Reshaping a nanobody's interface with a bacterial immunity protein

A surface that mixes greasy side chains with charged ones poses a double problem: a binder has to cover the first without burying the second unpaired. The site studied here was such a surface, on a contact-dependent growth inhibition system immunity protein from Nocardioidaceae, possibly a single domain of it.

Target sequence: MARDRIQELPRKSLSQLEGDDWGDAPDGATPLIKKVHALRHKPVSDLSDEDLRLLLGQGEGLQWLVPIALERLELDPCASGDMAPGALREQVARVSAEYWQRHAAERTRLESVPGCDEE

Starting nanobody: QVQLQESGGGLVQAGGSLRLSCATSTHTFSRYTFAWFRQAPGKEREFVAVLSWDGIPSDYANSVKNRFTISRDNAKNTVYLQMNSLKPEDTAVYYCAAEEGGNVIIFPRRYDNWGQGTQVTVSS

Predicted complex (target, then binder):
């Protein structure tokens, strides 16, 4: 089950999972660039909803982070991070078509998440 | 797979304007986010502007804010970069990039679809 695989990964960062350590952000980098560099060193199990929203919004770590985001959304469809309610779901929905073509079960999971306070 | 072709580059005096175009070959144009990147000699490719598939989320590099505008024309399957108040430091090869998704991505390594580039040269 996808949930079991996520439990087996909680202590690794994207840098470790991908074998690709970007290091620290360059001097003078924008706040977004600095944050992405930092978050790539954070264990994926420790990523907040806002951390997930930001990384997914940059196309980072989709194979690892989309399942985590789906678990969060299945518990709270209104998960937002620092943005409006439902912002996490909106960010996940904008993930590349190539990812969804290869992960149809996860797309079905997203489609089954109830709408945030809409009826 | 989308094919991208930039045009509109050239030589311009400082303070001048240019409009770059990025023609696309896809009939699913409305499903793509488009970005402009640029590369000056001896430097890495850097982010310039991005516009999501629905035109709402957009972003600009700080160095071009209020001078450059990204836009799209879904009827012509074309993306534009309007560049005003050009400076010599804007001299670079400009690249159009595309991703079939809605996220506003600023890292060039996340784009798999690129044009061949168009040279912009701004003389002082």
């Amino acid at each position: 089950m996808a949930r079991d695989r996520i439990q087996e990964l909680p202590r690794k960062s994207l840098s470790q999972l991908e074998g690709d350590d970007w290091g620290d952000a360059p001097d003078g980098a924008t706040p977004l660039i600095k944050k992405v560099h930092a978050l790539r060193h954070k264990p994926v199990s420790d990523l907040s909803d806002e951390d997930l929203r930001l990384l997914l919004g940059q196309g980072e770590g989709l194979q690892w982070l989309v399942p985590i985001a789906l678990e969060r959304l299945e518990l709270d469809p209104c998960a937002s991070g620092d943005m409006a309610p439902g912002a996490l779901r909106e960010q996940v929905a904008r993930v590349s078509a190539e990812y969804w073509q290869r992960h149809a079960a996860e797309r079905t999971r997203l489609e089954s998440v109830p709408g945030c306070d809409e009826e | 797979q989308v094919q991208l072709q930039e045009s509109g580059g050239g030589l311009v005096q400082a303070g001048g304007s240019l409009r770059l175009s990025c023609a696309t070959s896809t009939h699913t144009f409305s499903r793509y986010t488009f970005a402009w990147f640029r590369q000056a000699p001896g430097k890495e490719r850097e982010f310039v502007a991005v516009l999501s598939w629905d035109g709402i989320p957009s972003d600009y590099a700080n160095s071009v804010k209020n001078r450059f505008t990204i836009s799209r024309d879904n009827a012509k399957n074309t993306v534009y970069l309007q560049m005003n108040s050009l400076k010599p430091e804007d001299t670079a090869v400009y690249y159009c990039a595309a991703e079939e998704g809605g996220n506003v991505i600023i890292f060039p390594r996340r784009y798999d679809n690129w044009g061949q580039g168009t040279q912009v040269t701004v003389s002082s």

Residues are numbered sequentially along each chain, not by an antibody scheme. All structures were predicted, and every verdict on binding was computed from them, not measured. Each mutant was made from the best design so far, called the baseline, and compared with it.

The first mutant combined I106->T and R109->S in CDR3, and the predicted consequence was a loss of binding. I106 had rested against target L32 and I33, while R109 had paired with target D20 and lain against W22. Threonine added a hydrogen bond to target Q58 but gave up the nonpolar packing, and serine made no lasting contact. The new bond apparently could not repay those losses.

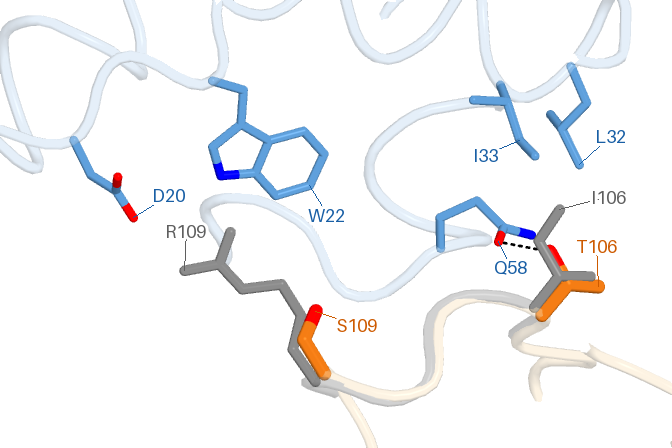
I106->T and R109->S, with old side chains in gray, new ones in orange, and target D20, W22, L32, I33 and Q58 in blue. The close-ups each come from a single predicted structure, whose polar contacts are dashed; only those that persist from model to model count as bonds in the text.

G102->Q with N103->W, also in CDR3, was computed to be very unfavorable for binding. The backbone of G102 had hydrogen-bonded to target R94, and N103 to target L56 and Q91. The mutant could not be placed reliably on the target. Tryptophan may have been too bulky to replace a small polar side chain there.

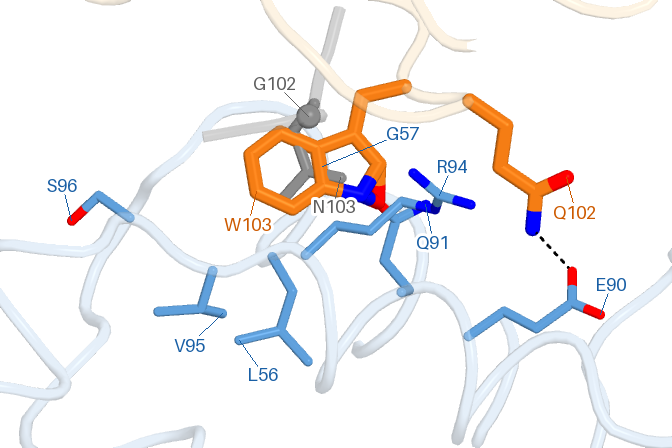
G102->Q and N103->W near target L56, G57, Q91 and R94.

With F107->M and R109->N, predicted binding worsened sharply. The CDR3 ring of F107 had nestled among target W22, I33, V36 and Q58, beside the salt bridge from R109 to target D20. No dependable complex emerged, perhaps because a flat ring and a positive charge were removed together.

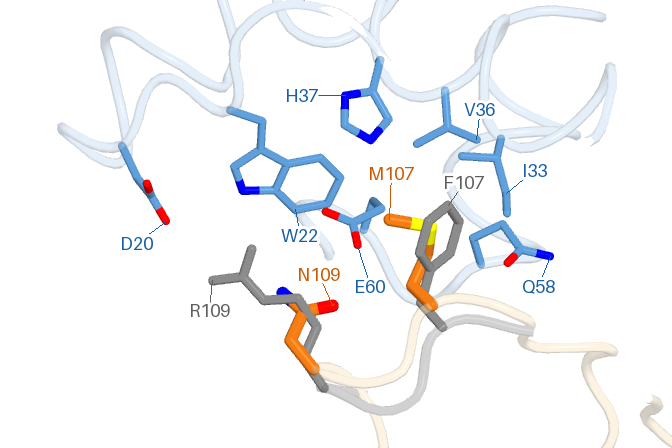
F107->M and R109->N near target D20, W22, I33 and V36.

The modelled effect of S52->V with F107->Y was strongly negative, leaving the binding position uncertain. Valine in CDR2 could not supply serine's hydrogen bond to target R94, and tyrosine brought a hydroxyl to a largely nonpolar patch. Either could have been responsible.

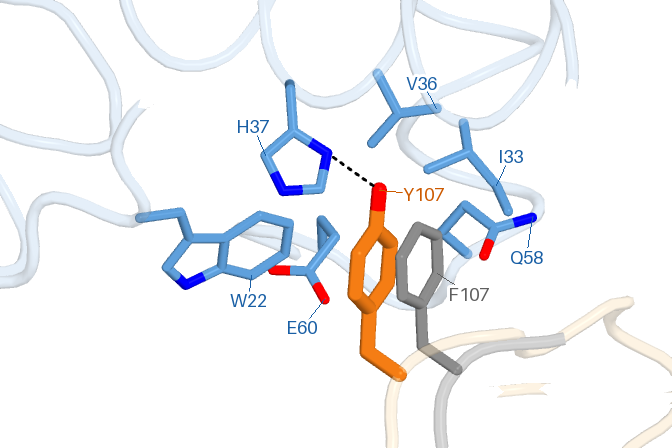
F107->Y near target W22, I33, V36 and Q58.

The predicted outcome of G102->D with F107->R was a large loss of binding, with no trustworthy arrangement of the two proteins. Aspartate might in principle have paired with target R94, but arginine put a charge where phenylalanine had covered target I33 and V36, which is usually costly.

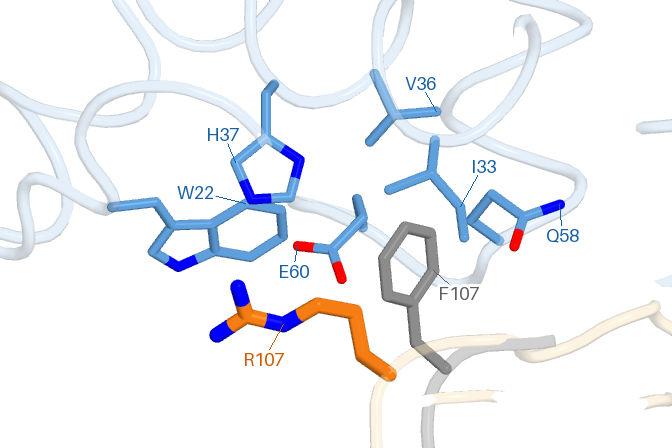
F107->R near target W22, I33, V36 and H37.

The mutant with G102->E and I106->L was expected to bind more strongly than the baseline. Glutamate replaced glycine's backbone bonds to target R94 with a salt bridge, while leucine kept the packing on target L32 and I33 and the backbone bond to Q58. In the framework, F47 now met target T30 and I33, and N62 bonded to the backbone of target G28. Binder D54 lost its bridge to R94, and binder E100 left target A97. The nanobody seemed to have resettled, so neither change could take sole credit. Both were carried forward.

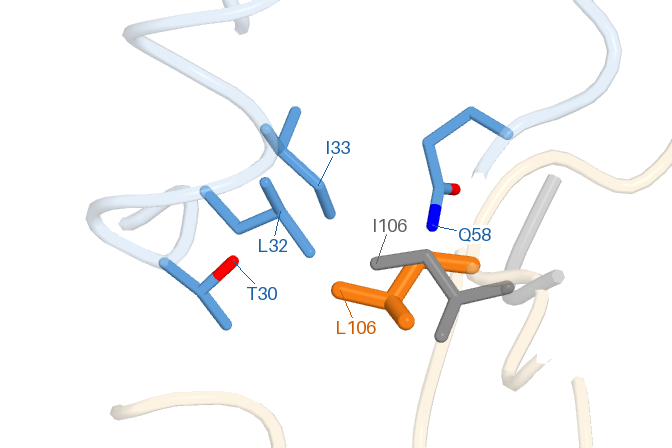
I106->L near target T30, L32, I33 and Q58.

For I105->M with L106->I in CDR3, the computed consequence was a large loss. Both positions kept their partners, but binder F47 came away from target T30 and I33, and F107 from target Q58, although N62 gained contact with T30. Isoleucine branches closer to the backbone than leucine, which may have disturbed the neighbors' fit.

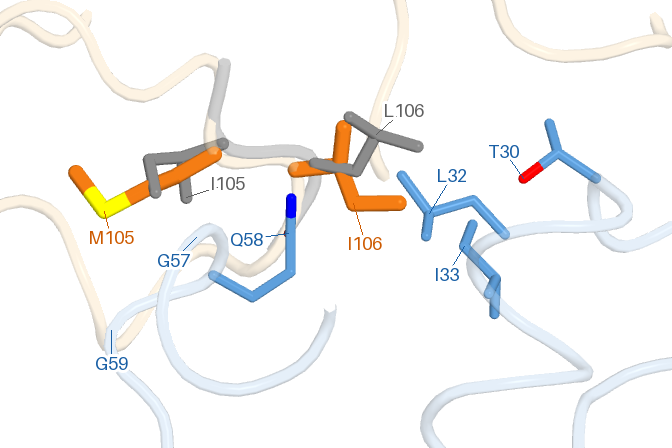
I105->M and L106->I near target T30, L32, I33 and Q58.

D59->N with F107->W was predicted to be highly unfavorable and gave no convincing complex. D59, in CDR2, had only grazed target T30, whereas F107 had been surrounded by target W22, I33, V36, H37 and Q58. The larger ring system was the likelier culprit.

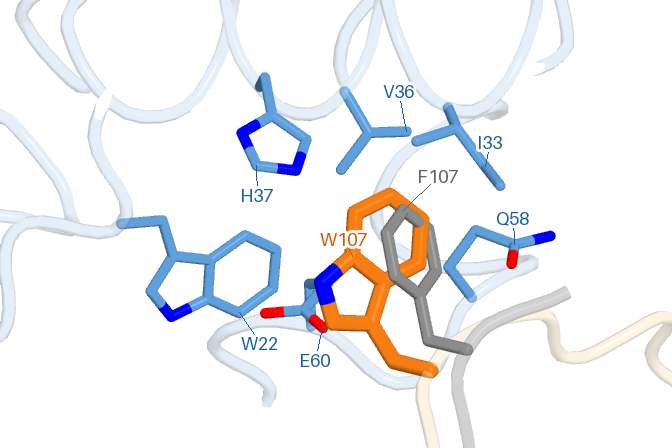
F107->W near target W22, I33, V36 and H37.

Modelled binding also fell steeply with D59->Y and F107->V, and the nanobody again had no settled position. Valine was probably too short to span the patch from target W22 to Q58, though tyrosine beside target T30 could have contributed.

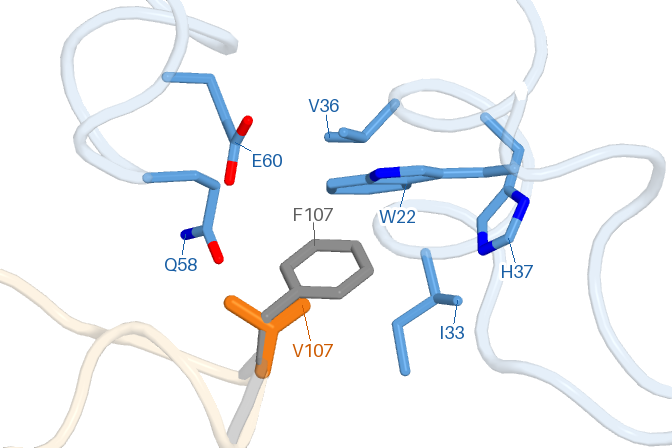
F107->V, laid onto the earlier design's pose, near target W22, I33, V36 and Q58.

The computed effect of N103->T with I105->T was severely negative. N103 had hydrogen-bonded to target Q91 and the backbone of R94, and I105 had leaned on target Q58. No reliable structure resulted, but threonine plausibly lacked the reach for the first job and the nonpolar bulk for the second.

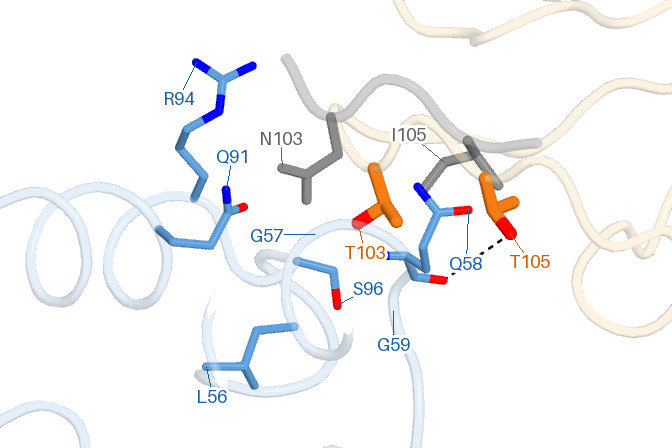
N103->T and I105->T near target G57, Q58, Q91 and R94.

L106->Y with F107->R produced a large predicted loss, without a credible docked structure. These neighbors had together covered target L32, I33 and V36, and bulkier, more polar replacements presumably suited that surface poorly.

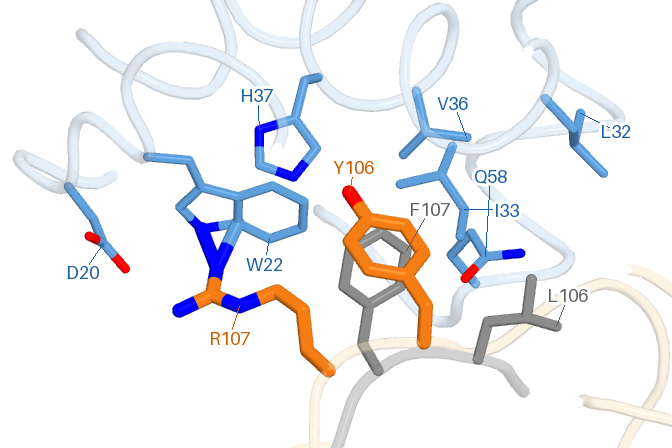
L106->Y and F107->R near target W22, L32, I33 and V36.

The mutant carrying W53->R and L106->I was expected to bind far more weakly than the baseline. Position 53, in CDR2, had no persistent contact before or after. Isoleucine kept leucine's partners, but binder F47 again lost target T30 as N62 picked it up. That repetition pointed toward L106->I without isolating it.

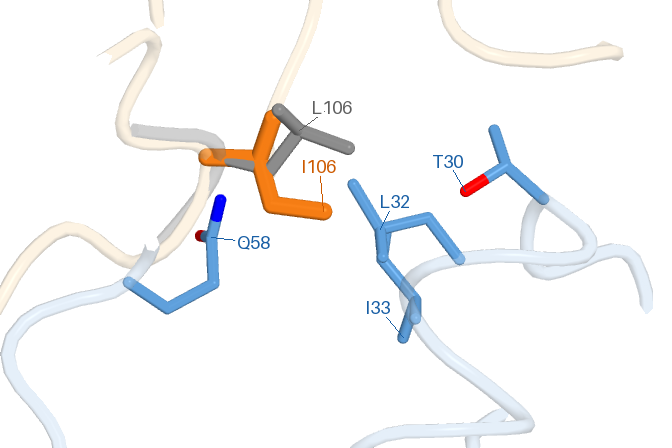
L106->I near target T30, L32, I33 and Q58.

E102->Y with F107->Y had a heavy predicted cost and no well-defined complex. One change removed the charge that had paired with target R94, and the other again offered a hydroxyl to the patch around target V36.

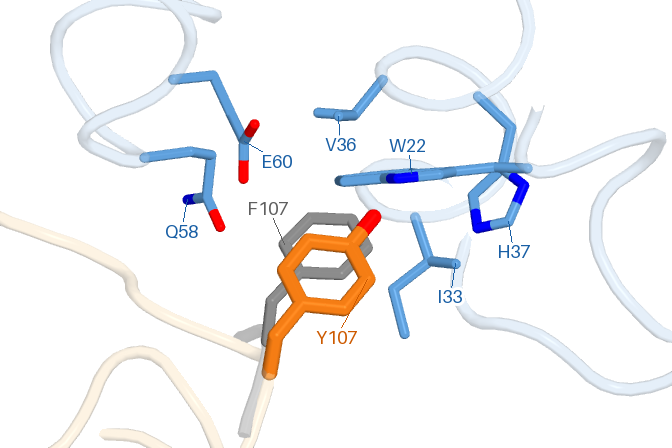
F107->Y near target W22, I33, V36 and H37.

I105->V with R110->S, both in CDR3, was computed to be unfavorable. Valine still touched target Q58. R110 had formed a salt bridge with target E60 and had packed on and bonded to target G59, whereas serine only bonded to the backbone of Q58. The missing charge pair seemed the likeliest cost, despite a new contact between binder N62 and target G28.

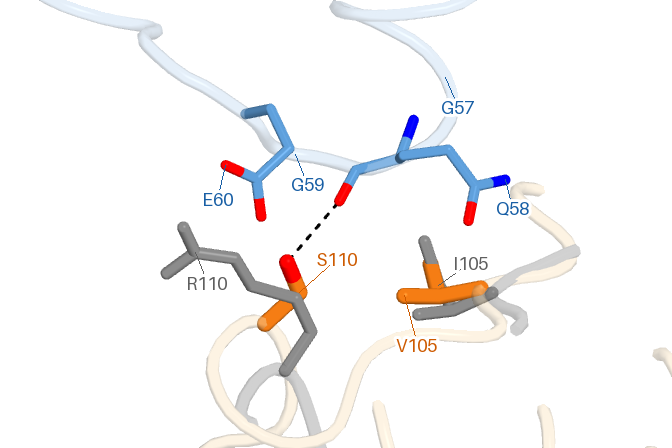
I105->V and R110->S near target Q58, G59 and E60.

With I105->Y and D112->K in CDR3, predicted binding improved. Tyrosine extended the packing from target Q58 to G57, where the absence of a side chain leaves room for a ring. D112 had made no stable contact, and lysine only brushed target E98, but a positive charge should suit that acidic neighbor better. Binder N62 lost its bond to target G28. This mutant became the baseline.

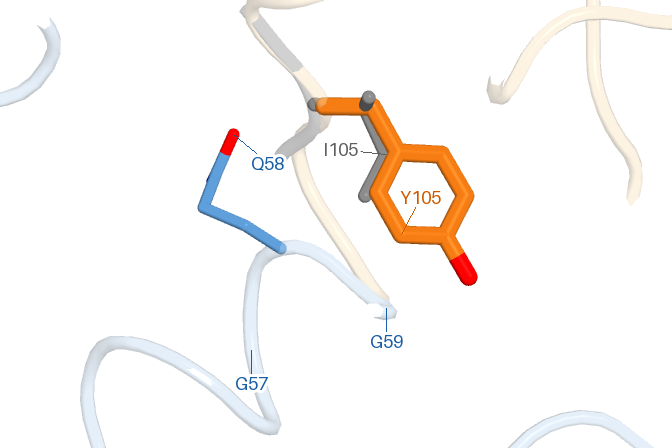
I105->Y near target G57, Q58 and G59.

The modelled effect of T33->Y in CDR1 with W53->R in CDR2 was positive. Neither position held a contact before or after, and the only addition was binder D59 packing on target T30, so the contacts did little to explain the result. Both changes were kept. W53->R had now appeared in both a gain and a loss, showing how hard it is to judge one half of a pair.

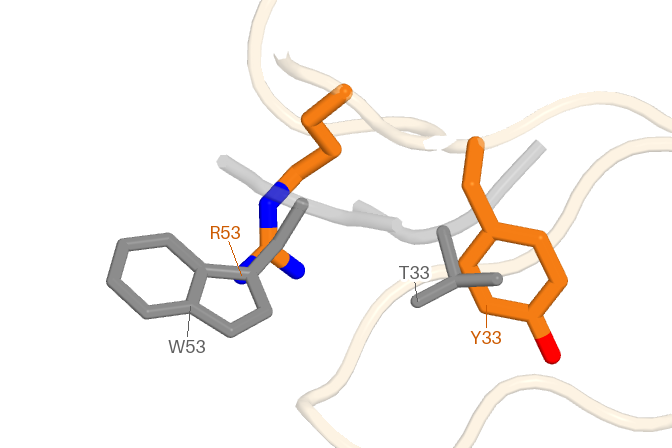
T33->Y and W53->R, with no target residue close enough to be drawn.

The predicted outcome of Y105->H with R109->K was a large loss. Histidine stayed against target Q58. R109, despite sitting near the positive target R40, had bridged target E18, D20 and E60, while lysine kept only D20 and the packing on W22. Arginine's broad, forked tip probably served this acidic cluster better than a single amino group.

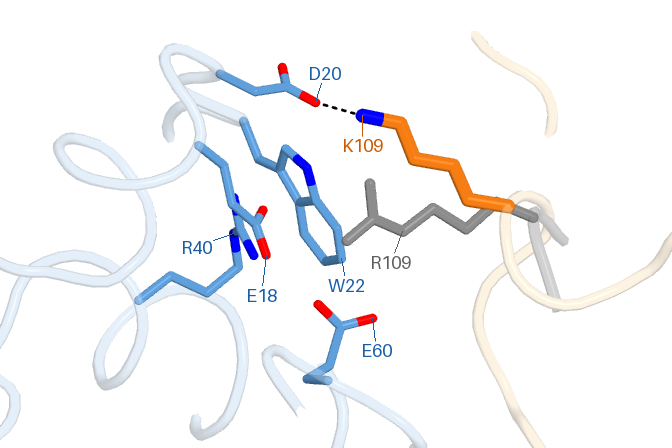
R109->K near target E18, D20, W22, R40 and E60.

The mutant with D59->N and F107->L was expected to bind more weakly than the baseline. Asparagine still packed on target T30. Leucine retained target W22 and I33 and reached E60, but let go of V36, H37 and Q58, while binder Y105 gained target G59. Leucine apparently filled only part of the ring's space.

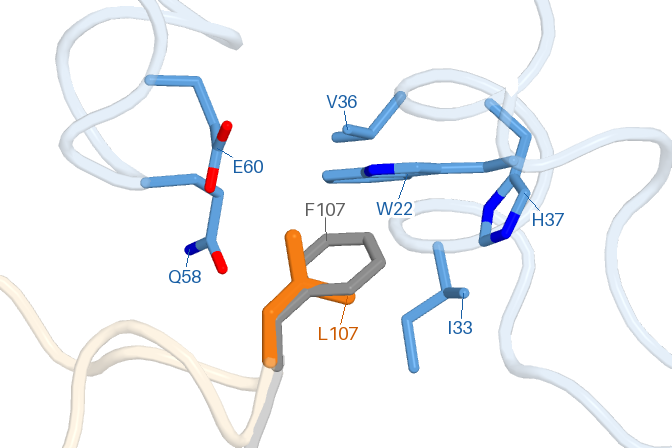
F107->L near target W22, I33, V36, H37, Q58 and E60.

The best design overall carried T33->Y, W53->R, G102->E, I105->Y, I106->L and D112->K. It was predicted to bind far better than the starting nanobody, with a confidently modelled interface in which K112 formed a salt bridge to target E98.

Final sequence: QVQLQESGGGLVQAGGSLRLSCATSTHTFSRYYFAWFRQAPGKEREFVAVLSRDGIPSDYANSVKNRFTISRDNAKNTVYLQMNSLKPEDTAVYYCAAEEGENVYLFPRRYKNWGQGTQVTVSS

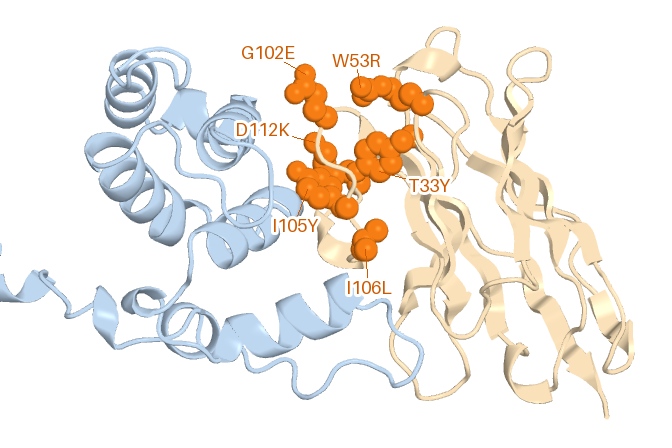
The whole final complex, with the target in pale blue, the binder in pale orange, and side chains that differ from the start as orange spheres.

For this target, the predictions favored a CDR3 with a nonpolar center and well-matched charges on either side. The center was F107, against target W22, I33, V36 and H37, and L106, against target L32 and I33. Next to them, Y105 lay on target Q58, the backbone at 104 and 106 bonded to that same residue, and the small amide of N103 bonded to target Q91. The favored charges were E102 opposite target R94, R109 at target E18, D20 and E60, R110 at E60, and K112 at E98. Outside CDR3, binder F47, D59, N62 and S63 supported the interface around target G28 to I33.

The predictions argued against replacing F107 with anything tried, whether larger, smaller or more polar. They also disfavored branching near the backbone at 106, exchanging N103, and giving up either arginine at 109 or 110. Because every change came with a partner, these preferences remain inferences, firmest where a pattern recurred.